Student: A histidine sits beside a phenylalanine on a strand of our target, a HicB family protein from the Terrabacteria group. We have a nanobody to set against it, and both chains are numbered sequentially.

Target: MLTYKGYHAKVSFDEEDGLFVGEVFGINDSLNFHGRSVDELTASFHDCIDNYLDACAKFHKNPDKEFKGSFNIRIPSDLHRRLALEATRKNLSLNQFIKNTLSQAVPERAQV

Starting nanobody: EVQLVESGGGLVQAGGSLRLSCVASGIDVSRAYLAWYRQPPGNERDWVATIGYIKPYYADSVKGRFTVSRDNAKNTLYLQMNSLEPEDTATYYCWDQRTQIWGQGTLVTVSS

This is the structural model for those sequences.
Amino acid sequence: MLTYKGYHAKVSFDEEDGLFVGEVFGINDSLNFHGRSVDELTASFHDCIDNYLDACAKFHKNPDKEFKGSFNIRIPSDLHRRLALEATRKNLSLNQFIKNTLSQAVPERAQV
Amino acid sequence: EVQLVESGGGLVQAGGSLRLSCVASGIDVSRAYLAWYRQPPGNERDWVATIGYIKPYYADSVKGRFTVSRDNAKNTLYLQMNSLEPEDTATYYCWDQRTQIWGQGTLVTVSS
Repeated sequence: MLTYKGYHAKVSFDEEDGLFVGEVFGINDSLNFHGRSVDELTASFHDCIDNYLDACAKFHKNPDKEFKGSFNIRIPSDLHRRLALEATRKNLSLNQFIKNTLSQAVPERAQV
Repeated sequence: EVQLVESGGGLVQAGGSLRLSCVASGIDVSRAYLAWYRQPPGNERDWVATIGYIKPYYADSVKGRFTVSRDNAKNTLYLQMNSLEPEDTATYYCWDQRTQIWGQGTLVTVSS
């Protein structure tokens, strides 16, 4: 996973075109890049982010921030009901219960 | 100079279909990362779909209903919108990642 100026990108290999393809994740805006080698891909990533930030500044747009802590999911209605009932049983809001459950599923890598 | 011109917007009933076009000048659609965004009334622009070098990809809210494609001979990007819902009402913009240029937008109104 590539990192630059607080942005992260996923990399995959496109077998049909013989290219590495990158996609910035954790933001709402769609940012992509590619390269034929690790060096070219890394340079393309840096150029992609630099160009995005420059354009945001030029157009007075606040750059989309990585990982806002809010996202939407679609779940079966029965699961939604069960989550709501369990949150109430535990004297938690639905959001608090879901947040606690997700934190347990994806624990912090290091304590300190 | 780079220009993007959207067309094909209009009034459509819920459940209907509409195809938007984005004609590009000054960029080669076949070698570009291009995206559709939409701005619902009174809201910020939201990403809809992206097409680049490999497969297109979509926001969860439109997945399975919208299809992005391009016609390289006409240097044109398309957005096929099916099973339209009132929440799809927005001004739709095409966008080129490299140049950060936006089109002027085309209004889509979905009535119930």

Tutor: That histidine is the target's His34. Every structure and every change in binding here comes from prediction, with nothing measured. Each variant is compared with the parent, the best design so far.

Student: What does Y53V+R98K do in the nanobody's CDR2 and CDR3?

Tutor: The starting design has no reliable placement on the target, so neither old residue has contacts to describe. Predicted binding is essentially unchanged. The variant is no better placed, and the parent stays.

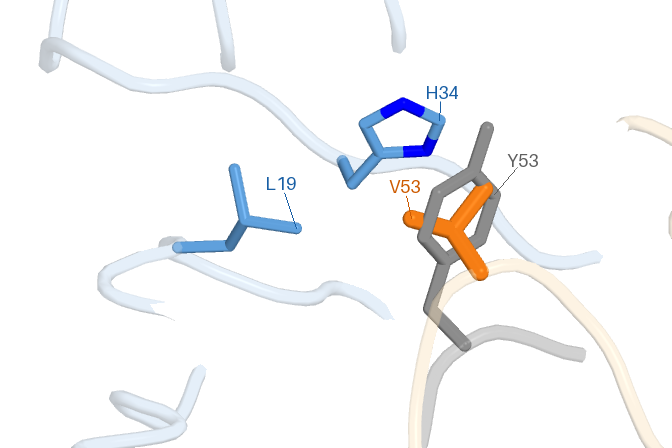
Y53V near target Leu19 and His34, with the old side chain gray, the new one orange and target residues blue. The close-ups each come from a single predicted structure, whose polar contacts are dashed; the text goes by what most predictions agree on, which may be fewer bonds.

Student: And Y33D+Y53R, which puts charges in place of tyrosines in CDR1 and CDR2?

Tutor: Neither tyrosine has a known partner. The variant ranks lower, and with its position also uncertain, contacts cannot say why.

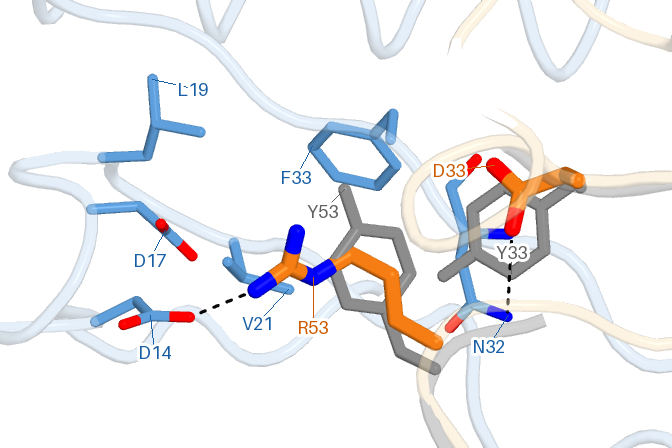
Y33D+Y53R near target Asp14, Asp17, Asn32 and Phe33.

Student: What about Y57R+Q97L, in CDR2 and CDR3?

Tutor: The old contacts are again unknown. Predicted binding is reduced. No dependable pose emerges, and either replacement could be responsible.

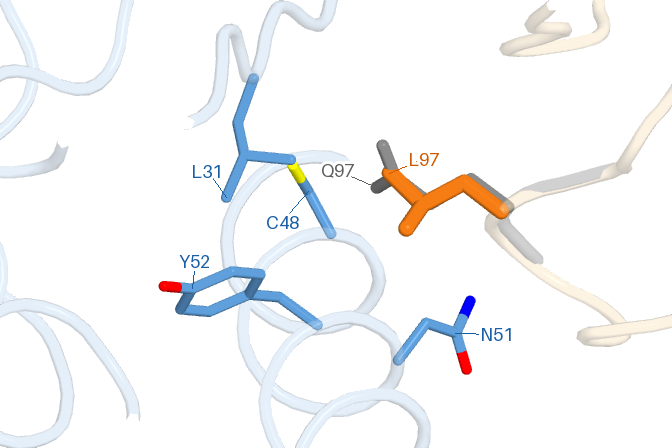
Q97L near target Leu31, Cys48, Asn51 and Tyr52.

Student: Y33R+Q100I adds a charge to CDR1 and a hydrophobic group to CDR3. How does it fare?

Tutor: Tyr33 and Gln100 have no established contacts yet. This pair ranks lower, still without a trustworthy interface to explain it.

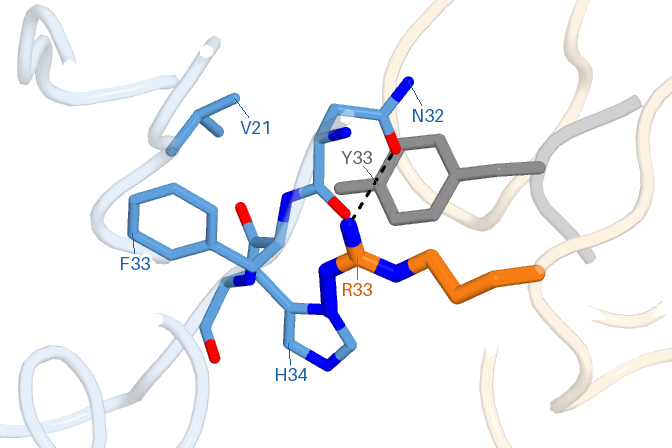
Y33R near target Val21, Asn32, Phe33 and His34.

Student: And I54K+Y57R, two positive charges in CDR2?

Tutor: Neither Ile54 nor Tyr57 has a defined partner. Predicted binding is improved, and this becomes the parent. A credible pose appears, with Lys54 against target Val21 and Arg57 in a salt bridge with target Glu23. Positive charge plausibly suits this acidic surface, though Arg57 did not help when paired with Leu97.

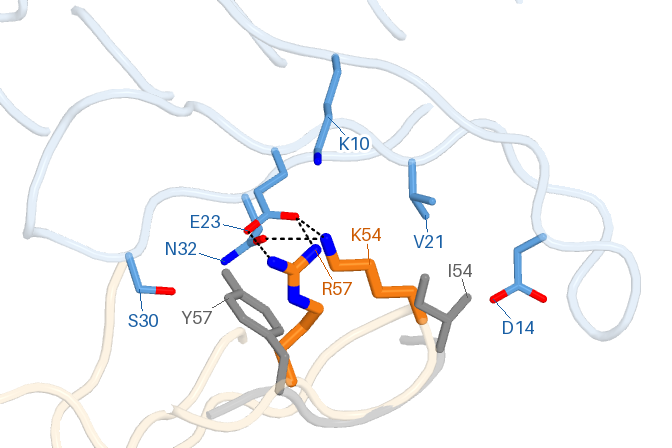
I54K+Y57R near target Asp14, Val21, Glu23 and Ser30.

Student: What happens with the conservative CDR2 pair T50S+R57K?

Tutor: Thr50 hydrogen-bonds to target Ser30, and Arg57 pairs with Glu23. The variant ranks lower, and its placement becomes uncertain. Lysine may not reproduce arginine's reach and broad charged end, or threonine's methyl group may matter.

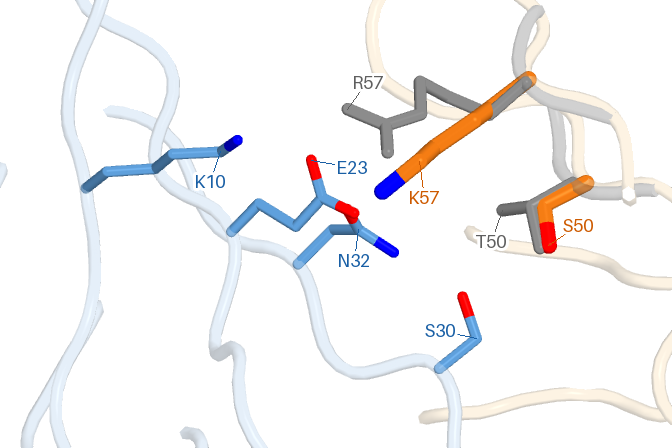
T50S+R57K near target Glu23, Ser30 and Asn32.

Student: How about Y33R+Y53F?

Tutor: Tyr33 lies against target Asn32 and Phe33, hydrogen-bonding to the Phe33 backbone and to His34. Tyr53 rests on target Leu19 and His34. Predicted binding is greatly reduced, with no reliable pose left. Arginine may fit poorly on this strand, but Tyr53 loses its hydroxyl at the same time.

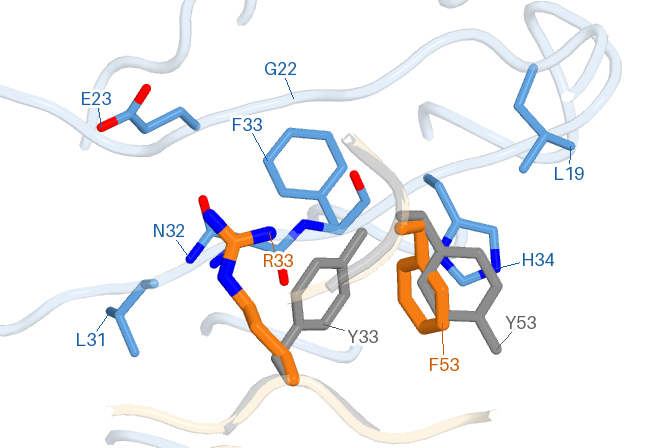
Y33R+Y53F near target Leu19, Asn32, Phe33 and His34.

Student: What if two side chains go altogether, in T50G+Y53G?

Tutor: Those supply the bond to target Ser30 and the packing against Leu19 and His34. It ranks lower, and the model cannot place it firmly. Glycines offer no side-chain contact and may also loosen CDR2.

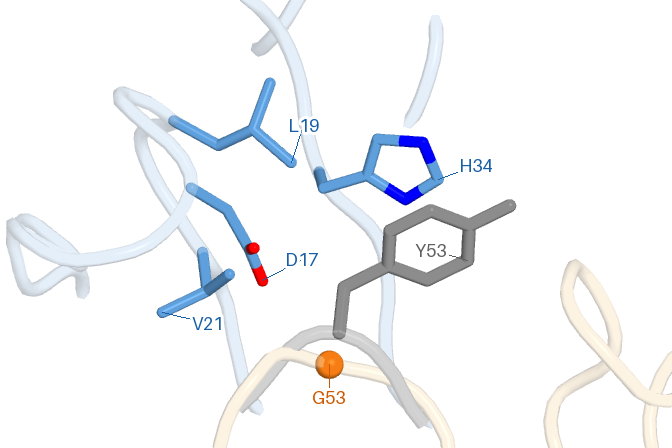
Y53G near target Asp17, Leu19, Val21 and His34.

Student: And R57I+I101T?

Tutor: Arg57 holds target Glu23, while Ile101 in CDR3 only grazes target Phe59. Predicted binding is reduced and the pose becomes doubtful. Isoleucine cannot form the salt bridge, which seems the likelier cost, although the replacements are not separated.

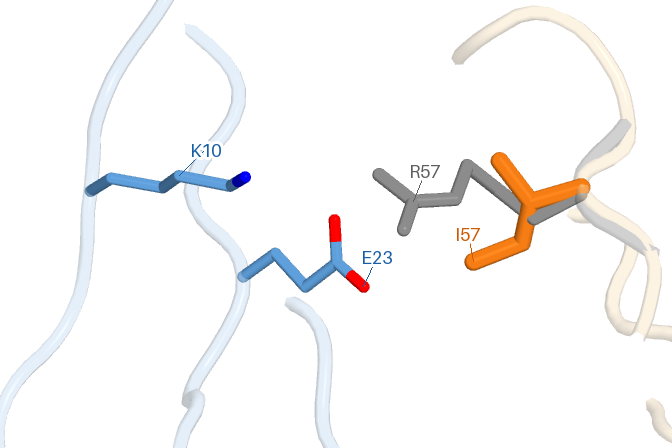
R57I near target Lys10 and Glu23.

Student: What does R98I+Q100N do in CDR3?

Tutor: Arg98 hydrogen-bonds through its backbone to target Asn51, and Gln100 touches Ala55 on the same helix. This variant ranks far higher and becomes the parent. Ile98 keeps the backbone bond, while Asn100 sits against Asn51 and hydrogen-bonds to target Asp54. The shorter amide may fit the helix better.

Other contacts shift too. Framework Tyr37 bonds to target Asp29, the backbone of framework Arg45 bonds to target Lys61, and Tyr53 moves from His34 toward Asp14. Tyr33 loses its bond to the Phe33 backbone, and Lys54 leaves Val21.

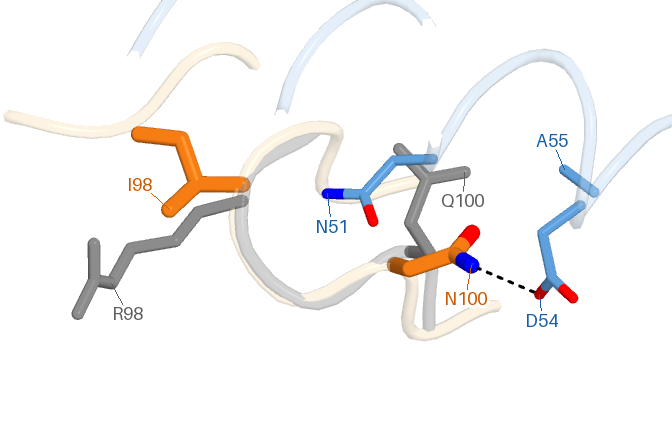
R98I+Q100N near target Asn51, Asp54 and Ala55.

Student: Y33F+I98R removes a hydroxyl and restores the arginine. What follows?

Tutor: Tyr33 covers target Asn32, Phe33 and His34 and bonds to His34, while Ile98 has its backbone bond to Asn51. Predicted binding is about the same, so the parent stays. The new phenylalanine covers the same three residues without the hydrogen bond, and Arg98 keeps the backbone bond. Unless effects cancel, the hydroxyl is dispensable and Asn100 probably drove the previous gain.

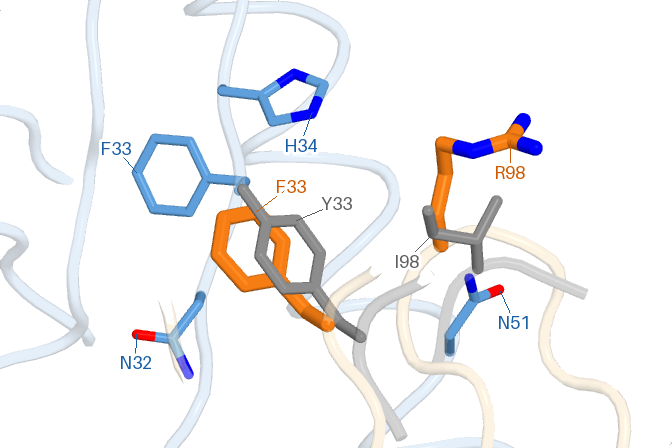
Y33F+I98R near target Asn32, Phe33, His34 and Asn51.

Student: What about Y53V+I98Y?

Tutor: Tyr53 now hydrogen-bonds to target Asp14 and Asp17 and lies over Leu19 and Val21. Ile98 contacts Asn51 through its backbone. The variant ranks lower. Tyr98 keeps that bond, but Val53 makes no lasting contact, and neighboring Lys54 loses its salt bridges to target Asp14, Glu16 and Asp17. In this pose, the tyrosine may hold CDR2 against the acidic patch.

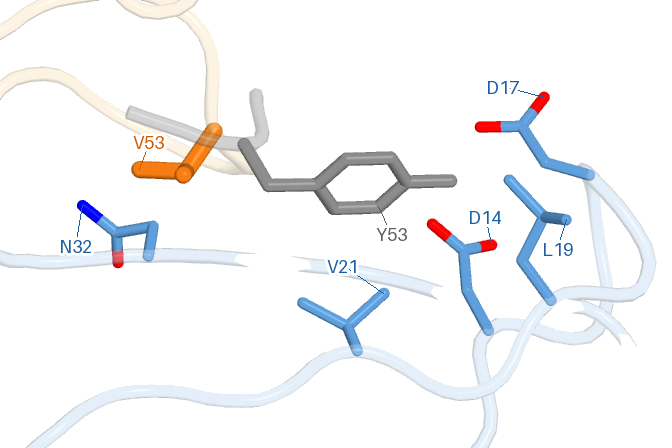
Y53V near target Asp14, Asp17, Leu19 and Val21.

Student: And Y33M+R57Y?

Tutor: Tyr33 spans target Asn32 to His34, and Arg57 pairs with Glu23 while touching Ser30. Predicted binding is reduced. Met33 touches the same three residues without bonding to His34, and Tyr57 offers Glu23 only a neutral hydrogen bond. Losing the ring or the charge could explain it, despite a few new contacts elsewhere.

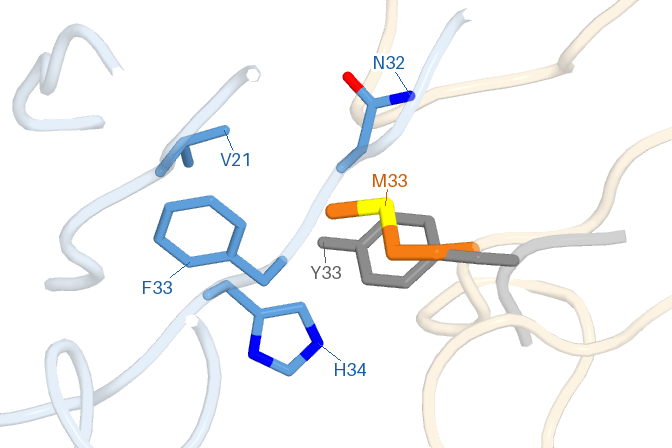
Y33M near target Val21, Asn32, Phe33 and His34.

Student: How does Y33R+Q97S compare?

Tutor: Tyr33 covers that same strand. Gln97 nestles against target Leu31 and Asn32, bonds to the Asn32 backbone, and uses its own backbone to bond to Asn51. The variant ranks much lower, with no dependable pose. Serine is probably too short to replace glutamine, and every variant carrying Arg33 has fallen behind, though always with a second replacement.

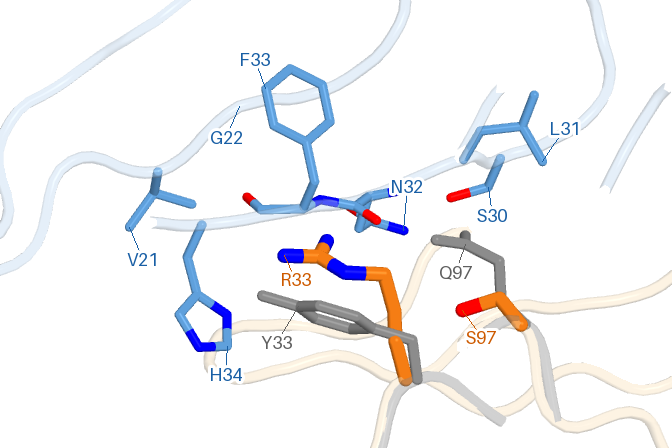
Y33R+Q97S near target Leu31, Asn32, Phe33 and His34.

Student: What comes of G52R+N100I?

Tutor: Gly52 in CDR2 just brushes target Asn32, and Asn100 engages Asn51 and Asp54. Predicted binding is sharply reduced, and the placement is unreliable. Isoleucine's side chain cannot bond to Asp54, and arginine may be too bulky for the glycine's spot.

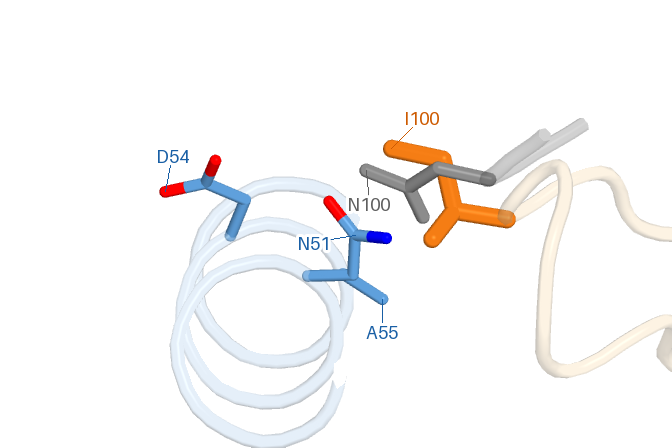
N100I near target Asn51, Asp54 and Ala55.

Student: And Y53V+Q97M?

Tutor: Tyr53 bonds to target Asp14 and Asp17, and Gln97 to the Asn32 backbone. This pair ranks far lower. Val53 touches Val21 and Asn32, but the Lys54 salt bridges vanish again. Met97 keeps the contacts with Leu31 and Asn51 while losing Asn32. The drop is larger than with Y53V+I98Y, suggesting that glutamine's amide matters too.

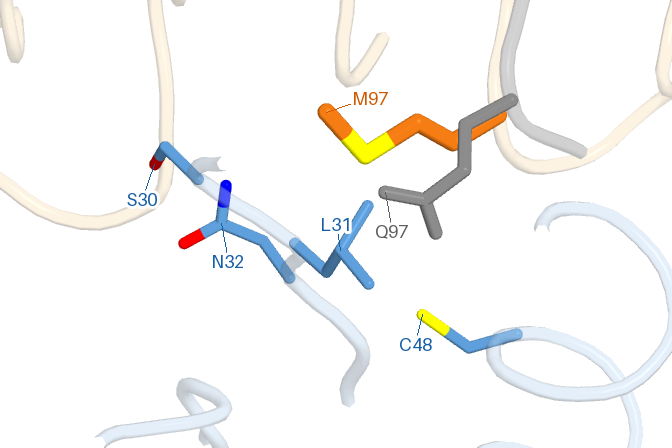
Q97M near target Ser30, Leu31, Asn32 and Cys48.

Student: K54I+N100Q restores two starting residues. What does that do?

Tutor: Lys54 pairs with target Asp14, Glu16 and Asp17, and Asn100 bonds to Asp54. Predicted binding is greatly reduced. The nanobody adopts a different pose, with Ile54 against target Phe33 and His34 and Gln100 making no consistent contact. The two replaced residues may anchor opposite ends of the interface.

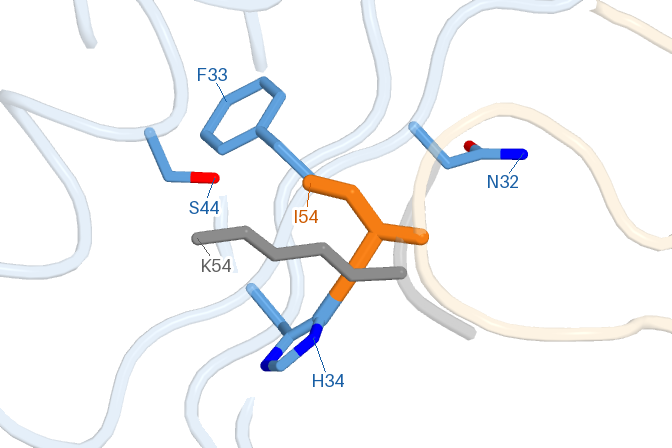
K54I near target Asn32, Phe33, His34 and Ser44.

Student: And R57Y+N100Q?

Tutor: Arg57 contacts target Glu23 and Ser30, while Asn100 contacts Asn51 and Asp54. It ranks much lower and cannot be placed reliably. Tyr57 cost less when paired with Met33, which hints that one extra methylene at position 100 is damaging.

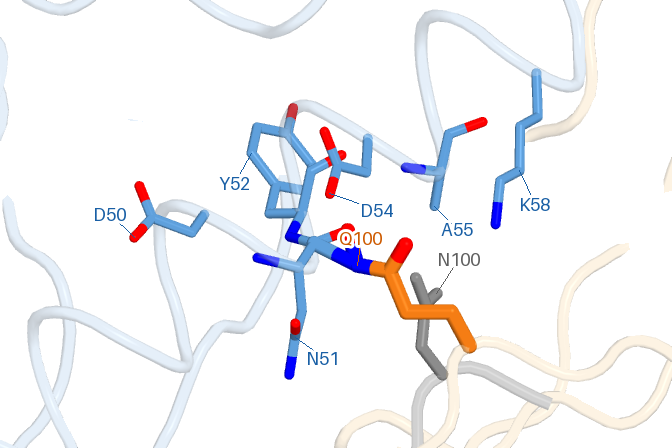
N100Q near target Asn51, Tyr52, Asp54 and Ala55.

Student: What about K54S+R57F?

Tutor: Between them, Lys54 and Arg57 pair with target Asp14, Glu16, Asp17 and Glu23. Predicted binding is strongly reduced. Ser54 finds no stable partner, and Phe57 merely rests against Glu23 and Ser30. Packing apparently cannot make up for the lost charges.

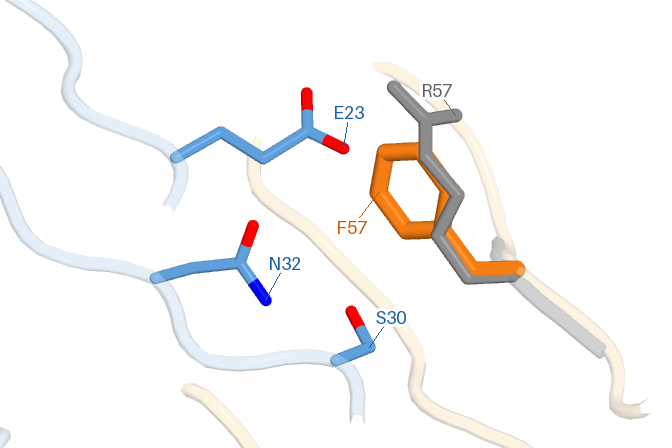
R57F near target Glu23, Ser30 and Asn32.

Student: Which design comes out best overall?

Tutor: The one carrying I54K+Y57R+R98I+Q100N. It ranks far higher than the start, though its predicted interface is only moderately confident.

Final nanobody: EVQLVESGGGLVQAGGSLRLSCVASGIDVSRAYLAWYRQPPGNERDWVATIGYKKPRYADSVKGRFTVSRDNAKNTLYLQMNSLEPEDTATYYCWDQITNIWGQGTLVTVSS

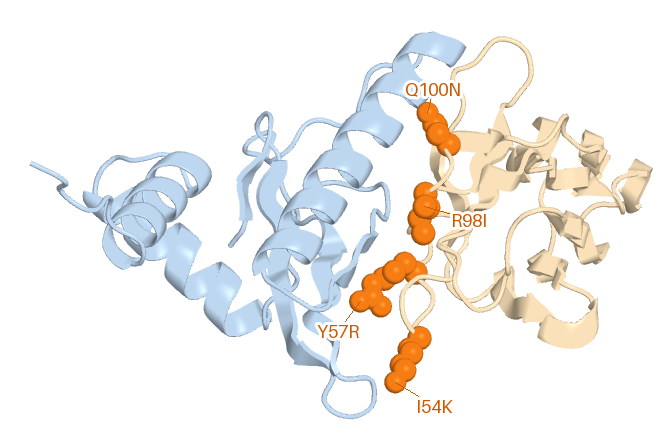
The final complex, with the target pale blue, the nanobody pale orange and side chains that differ from the start as orange spheres.

Student: So what does this target want from a binder?

Tutor: The predictions favor positive charge in CDR2, with Lys54 facing target Asp14, Glu16 and Asp17, and Arg57 facing Glu23. Beside them, Tyr53 combines hydrogen bonds to the aspartates with packing against Leu19 and Val21. Position 33 seems to suit an aromatic ring, tyrosine or phenylalanine, over target Asn32 to His34.

In CDR3 they favor two amides, Gln97 reaching the target's Asn32 backbone and the shorter Asn100 reaching Asp54. Position 98 binds through its backbone and appears to accept isoleucine or arginine. Nanobody Trp47 meets the target's Asn28 to Ser30 loop, and Trp95 and Trp102 lie against the helix around Ala55, though these tryptophans are never varied.

The predictions argue against charge at 33, small residues at 53, loss of charge at 54 or 57, loss of the amide at 97, and a longer or hydrophobic side chain at 100. Since all replacements come in pairs, each single-position preference remains an inference.